The target was a lipoyl-binding domain-containing protein from Actinomycetota.

Target sequence: MAIDITVPDISGEPAEVYLSEWLVGVGDEVAEGASIAVIEADKAQVEIITPSAGRVVTLHAQPDDQIRVGQVIAVLESP

Starting nanobody, numbered sequentially along the chain: QVKLEESGGGSVQAGGSLRLSCAASGHIDNMERMGWFRQVPGKEREGVARISVRDGSTWYADSVRDRFTISQDNAKNTVYLQMNSLKLEDTAIYYCTLRRLQLDGGLARITVWGQGTQVTVSS

The two are predicted to dock like this:
């Protein structure tokens, strides 16, 4: 079962949203509620959290990429 | 959306004390903790102290343990950093931080930083 990880809405209107780093790599198993990426939005640093356990299958962005709310940046597979 | 107002920085002689304050306002729903980081010019930012809003538990970097004390006033959404026995190496920009959990708009942990306040320790 594929789980799409999307960029969260950091409330308001951030000027630009960028991927700062991945906290996981392809093939990693992650638990429900784990932080998988760090993004930057203006003066906030945000950790994207997975809603469920899974294995990382794909990462669709690289550090320093500009990304936008709702963009799929990773795909997990449920166990 | 979160606003952090820092105060209390300044210059002090080694061995002296300062008390930093940081008041949080705005979108602070589901706040988990507040704390302080510092950055010495030419070095990476380092964590100094933090306090959990829920249970009051604290953490301190080894370099400041027993000299700095973090505390909170939940009624004012304010944290304080009492800095005693200050050393030259404590000279840095001190940043207030706030961490909250976002449930609406996508699940995330959001960390917000203040503008920083300068602390200068001289001999």

Every structure and outcome below rests on computational prediction, not on measured affinity.

## Step 1: H27Y/Q102Y

The binder's H27, in CDR1, had no stable target contact, while Q102, in CDR3, hydrogen-bonded to the backbone of target D9. The variant underperformed in silico, and the starting design remained the parent. Y27 stayed uninvolved, whereas Y102 kept the bond and packed against target P8, D9 and I10. However, binder G105 lost its backbone bond to D9 and A108 its contact with P8, so the ring may have displaced neighbouring residues.

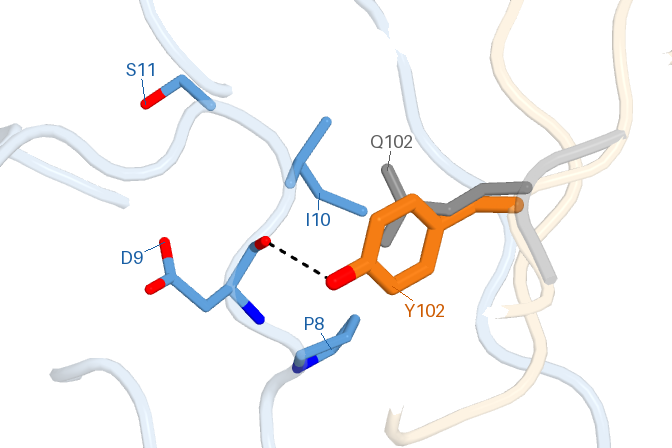
Q102Y beside target P8, D9, I10 and S11, with the old side chain gray, the new one orange and target residues blue. In every panel, a dashed line is a polar contact in that particular model; the text goes by what most predictions agree on, which may be fewer bonds.

## Step 2: L107I/T111D

In CDR3, L107 packed against target I49, and the two backbones were hydrogen-bonded; T111 paired similarly with target Q45. The variant outperformed the parent in silico and replaced it. Both bonds persisted, and I107 also reached target P51. Framework W113 gained a backbone bond to target K43 and packed against K43 and A44, although binder R99 lost its salt bridge to target E47 and G105 its bond to D9. Longer pairing along the target strand may have outweighed these losses.

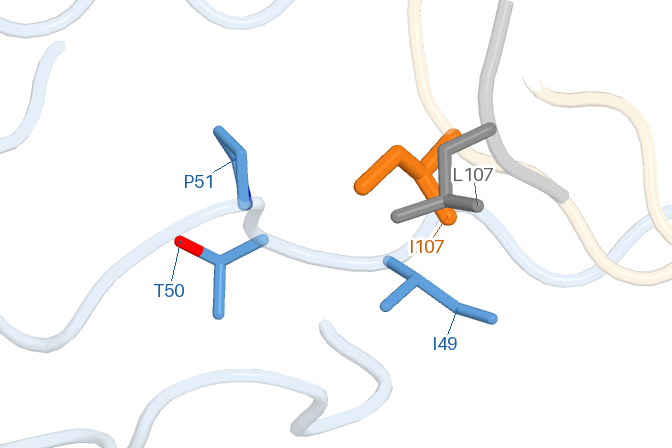
L107I with target I49, T50 and P51.

## Step 3: R100F/D111N

Binder R100 only grazed target I10, and D111 formed the backbone bond to target Q45. Together the mutations were predicted to be harmless, and the parent was retained. F100 found no lasting contact, while N111 preserved the bond, suggesting that position 111 did not need a negative charge.

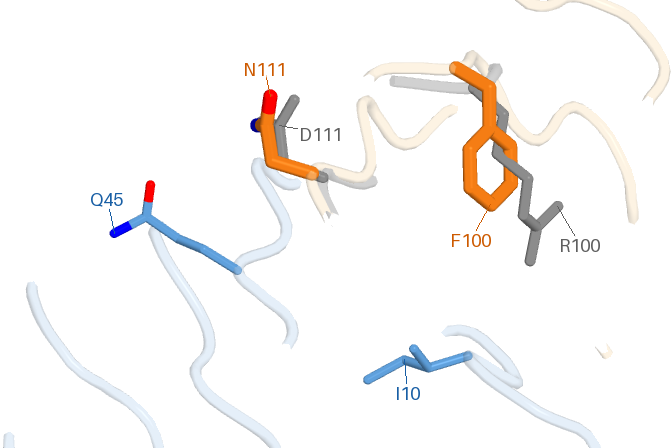
D111N and R100F with target I10 and Q45.

## Step 4: I107V/I110V

This step shortened binder I107, which contacted target I49 and P51, and I110, which rested against target V46. Predicted performance was essentially unchanged, so the parent stayed. The valines preserved the I49 and V46 interactions, losing only P51. Valine shares isoleucine's branching and preference for strands, which probably made it an adequate substitute.

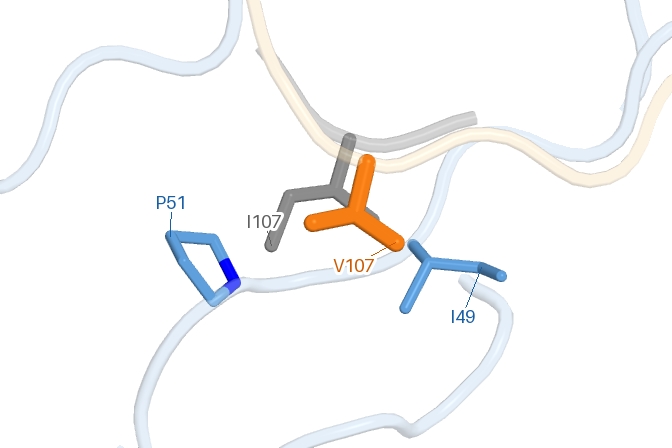
I107V with target I49 and P51.

## Step 5: L101F/I110A

Binder L101 lay in marginal contact with target I49, and I110 packed against target V46. The pair was predicted to be very harmful and was discarded. No reliable binding arrangement emerged. Alanine may have left too little hydrophobic surface against V46, though the larger F101 could also have interfered.

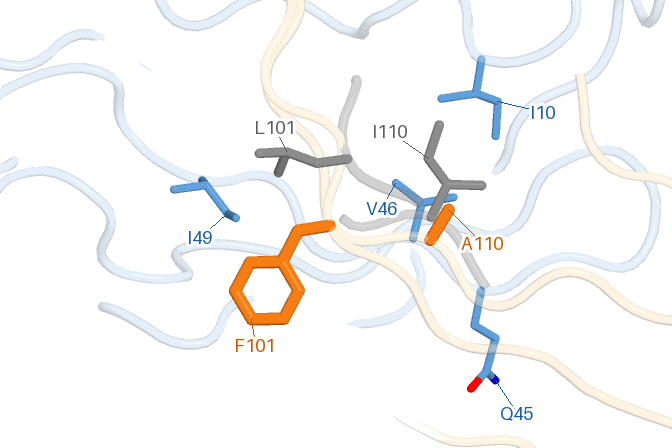
I110A and L101F with target I10, Q45, V46 and I49.

## Step 6: R109W/D111N

Binder R109 made both a backbone bond and a salt bridge to target E47 and packed against I49, while D111 paired with target Q45. The variant greatly underperformed in silico and was dropped. It could not be placed on the target with confidence. Because N111 had been tolerated in step 3, the likelier cause was exchanging a flexible cation for a bulky ring beside acidic E47.

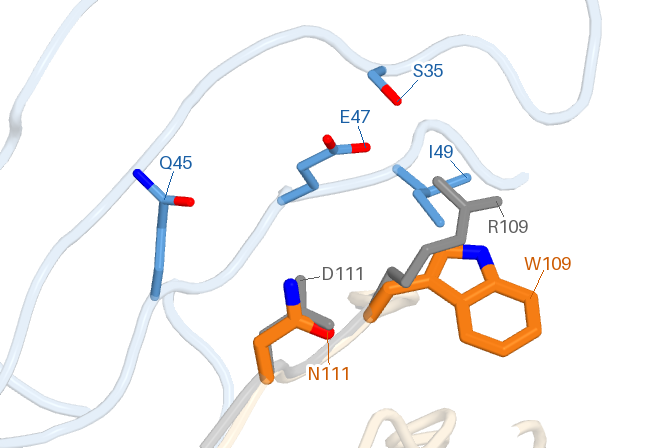
R109W and D111N with target S35, Q45, E47 and I49, the variant superimposed on the parent's pose.

## Step 7: S52D/R100M

Binder S52, in CDR2, had no persistent target contact, and R100 merely brushed target I10. These mutations were predicted to be helpful, and the variant became the parent. Neither D52 nor M100 engaged the target steadily, so the contacts did not explain the gain.

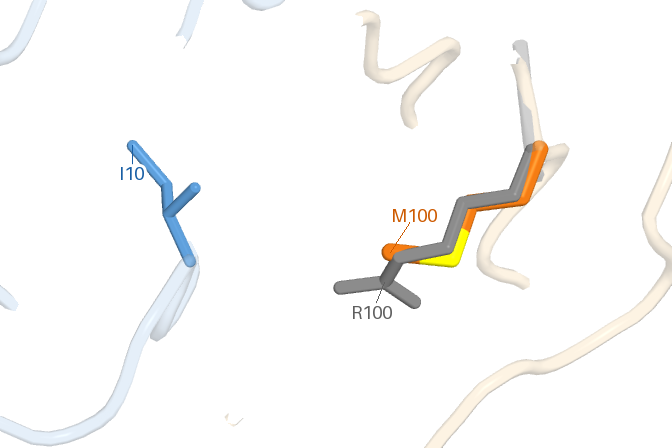
R100M near target I10.

## Step 8: I110V/D111T

Here binder I110, against target V46, was shortened, and D111, paired with target Q45, reverted to threonine. The variant performed on a par with the parent in silico and was not adopted. V110 contacted target I10 as well as V46, and T111 kept the backbone bond. Both positions evidently allowed some variation among modestly sized side chains.

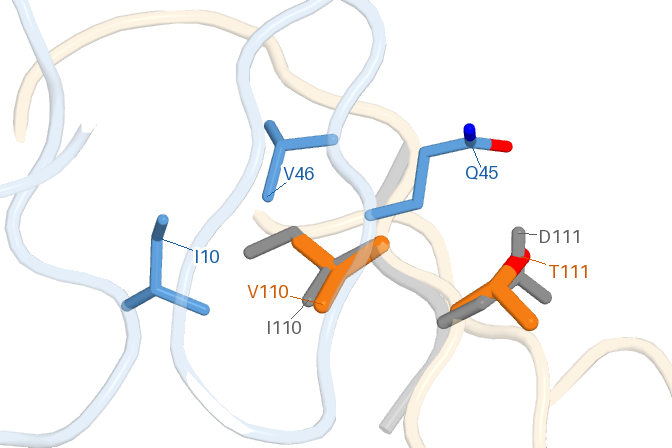
I110V and D111T with target I10, Q45 and V46.

## Step 9: L103R/D104T

Neither L103 nor D104, in the binder's CDR3, touched the target consistently. The variant outperformed the parent in silico and was carried forward. R103 and T104 also lacked stable contacts. A more positive loop might have suited a site bearing acidic D9, E13 and E47, but no direct interaction supported that idea.

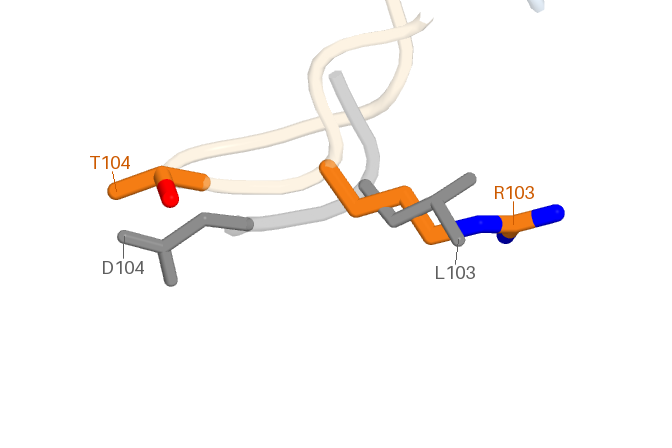
D104T and L103R, with no target residue near enough to be drawn.

## Step 10: R109F/V112Q

In this parent, binder R109 bonded to the backbone of target E47 and packed against I49; V112 lightly touched target K43 and A44. The mutations were predicted to be strongly harmful and were rejected. F109 kept the bond but packed against E47 instead of I49, while Q112 remained peripheral. The binder shifted: G106 took over the I49 backbone bond from I107, which now met target P8, and framework R45 formed a salt bridge with target E40. Binder Q1 and Q102 lost target S11 and D9, respectively. The strand pairing appeared to have slipped.

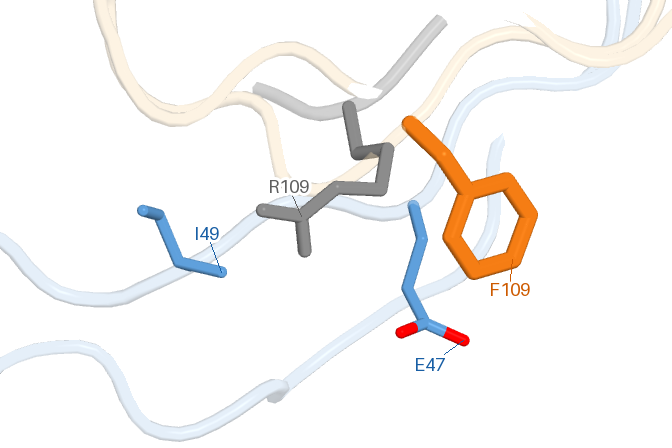
R109F with target E47 and I49.

## Step 11: R109K/V112Y

Binder R109, against target E47 and I49, was replaced by another cation, and V112, skimming target K43 and A44, by an aromatic residue. In silico, the variant underperformed by a wide margin, leaving the parent in place. Yet K109 retained both interactions, and Y112 packed against A44 and bonded to the backbone of target I10. The contacts did not account for the loss; lysine may have been an inadequate substitute, or tyrosine too large.

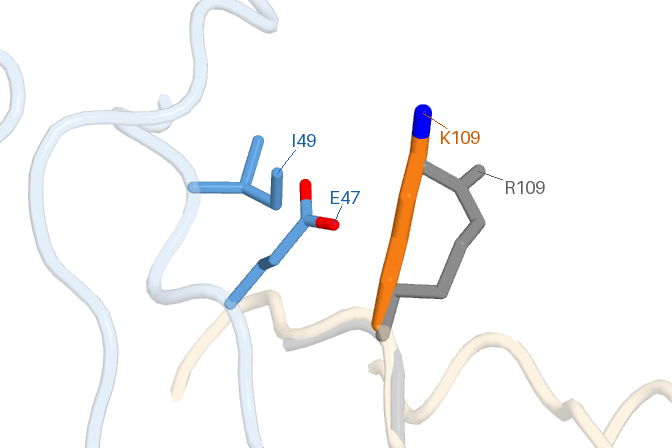
R109K with target E47 and I49.

## Step 12: A108H/R109S

Binder A108 sat against target P8, next to R109 and its contacts with target E47 and I49. This combination was predicted to be severely harmful and was not kept. The complex had no dependable geometry. Histidine may have crowded P8, while serine lacked the length to cover I49 as arginine had.

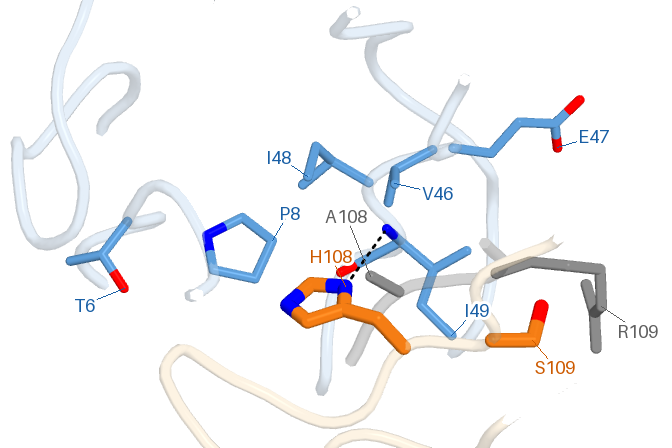
R109S and A108H with target T6, P8, V46, E47, I48 and I49.

## Step 13: A108W/D111G

The residues replaced were binder A108, touching target P8, and D111, backbone-paired with target Q45. The variant markedly underperformed in silico and was set aside, with no credible pose predicted. Tryptophan may not have fitted the space occupied by a methyl group, and flexible glycine could have loosened the strand.

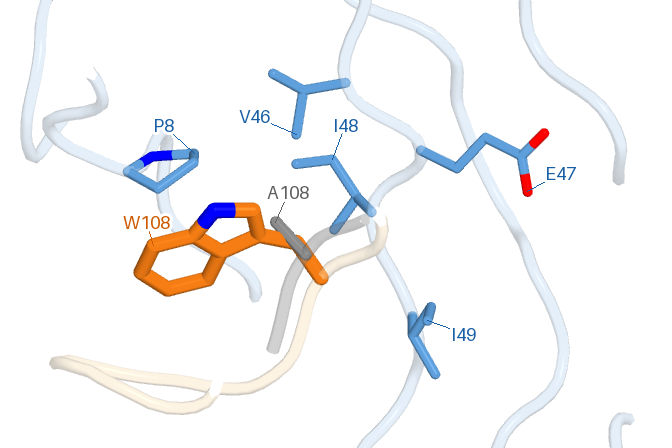
A108W with target P8, V46, E47, I48 and I49.

## Step 14: R109W/I110F

Aromatic residues replaced binder R109, which lay against target E47 and I49, and I110, which met target V46. The prediction was one of substantial harm, and the parent stood. The binder's position was left uncertain. W109 had already accompanied a large loss in step 6, so the effect of F110 could not be judged separately.

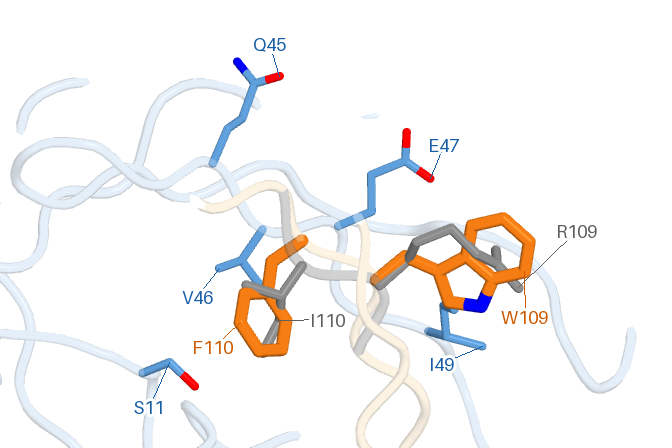
R109W and I110F with target S11, Q45, V46, E47 and I49, the variant overlaid on the parent's pose.

## Step 15: I107Y/D111Y

Binder I107 contacted target I49 and P51, and D111 paired with target Q45. The double tyrosine variant heavily underperformed in silico and was discarded. Both backbone bonds survived; Y107 kept I49 but lost P51, and Y111 packed against target Q45 and E47. Since losing P51 had been tolerated in step 4, excess bulk was a more plausible cause, although the contacts did not establish it.

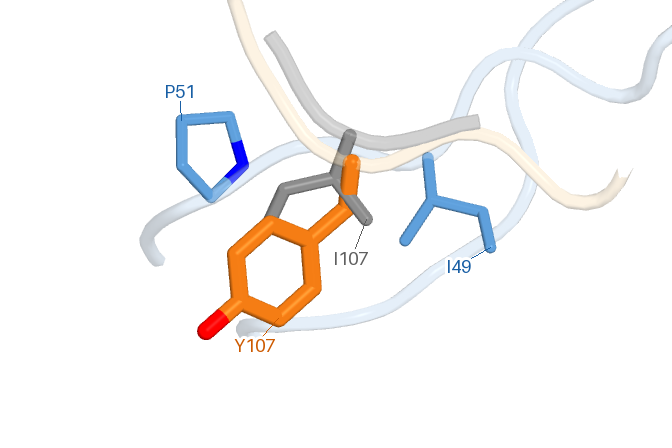
I107Y with target I49 and P51.

## Step 16: T104S/R109G

Binder T104 had no regular target partner, whereas R109 engaged target E47 and I49. The pair was predicted to be highly harmful and was rejected. S104 remained free, but the binder moved, and G109 replaced I107 as the backbone partner of I49. Binder H27 displaced Q1 at target S11, R45 formed a salt bridge with target E47, R99 met I49, and Q102 lost its bond to target D9. As T104S was conservative, arginine probably helped fix the alignment of the strands.

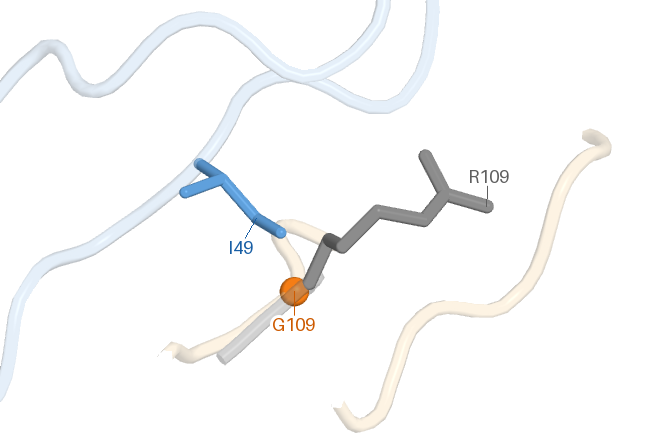
R109G with target I49, the parent binder superimposed on the new pose.

## Step 17: A108W/R109L

Binder A108, against target P8, was enlarged, and R109, against target E47 and I49, became aliphatic. The variant underperformed drastically in silico and was not adopted. No trustworthy complex was obtained. Crowding near P8 or removal of the arginine could each have been responsible.

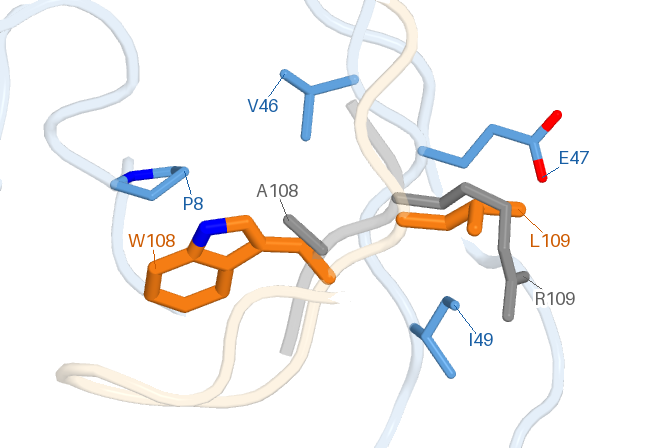
R109L and A108W with target P8, V46, E47 and I49.

## The best design and the target's preferences

The best design came from step 9 and carried S52D/R100M/L103R/D104T/L107I/T111D. It greatly outperformed the starting nanobody in silico, and its interface was predicted with confidence.

Final sequence: QVKLEESGGGSVQAGGSLRLSCAASGHIDNMERMGWFRQVPGKEREGVARIDVRDGSTWYADSVRDRFTISQDNAKNTVYLQMNSLKLEDTAIYYCTLRMLQRTGGIARIDVWGQGTQVTVSS

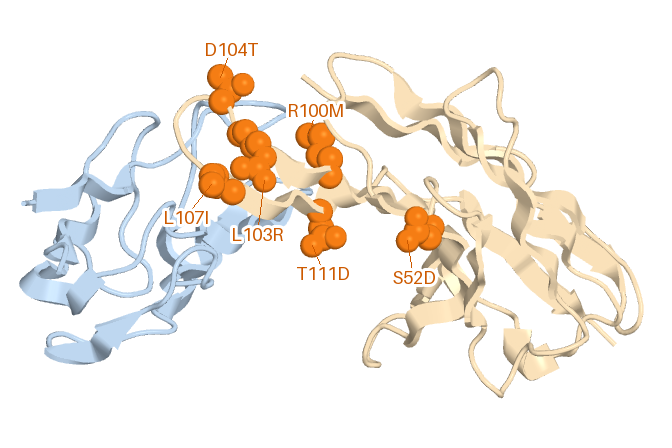
The final complex, with the target pale blue, the binder pale orange and side chains differing from the start shown as orange spheres.

The predictions favored a binder strand running antiparallel to the target's, with backbone bonds from binder I107, R109, D111 and W113 to target I49, E47, Q45 and K43, respectively. W113 also packed against K43, A44 and Q45, while binder Q1 and Q102 held the target loop at S11 and D9.

Along the binder strand, the favored side chains were isoleucine or valine at 107 and 110, facing target I49 and V46; a small alanine at 108, against P8; and a compact polar aspartate, asparagine or threonine at 111. Arginine at 109 appeared the most important to keep, as every variant lacking it fared far worse, even with lysine. Mutations always came in pairs, however, so these assignments remained inferences.

Away from the interface, the predictions favored D52 with M100 and R103 with T104, for reasons the contacts did not reveal. They disfavored aromatic residues anywhere from 107 to 112, glycine within the strand, and added contacts that came at the expense of the existing backbone pairing.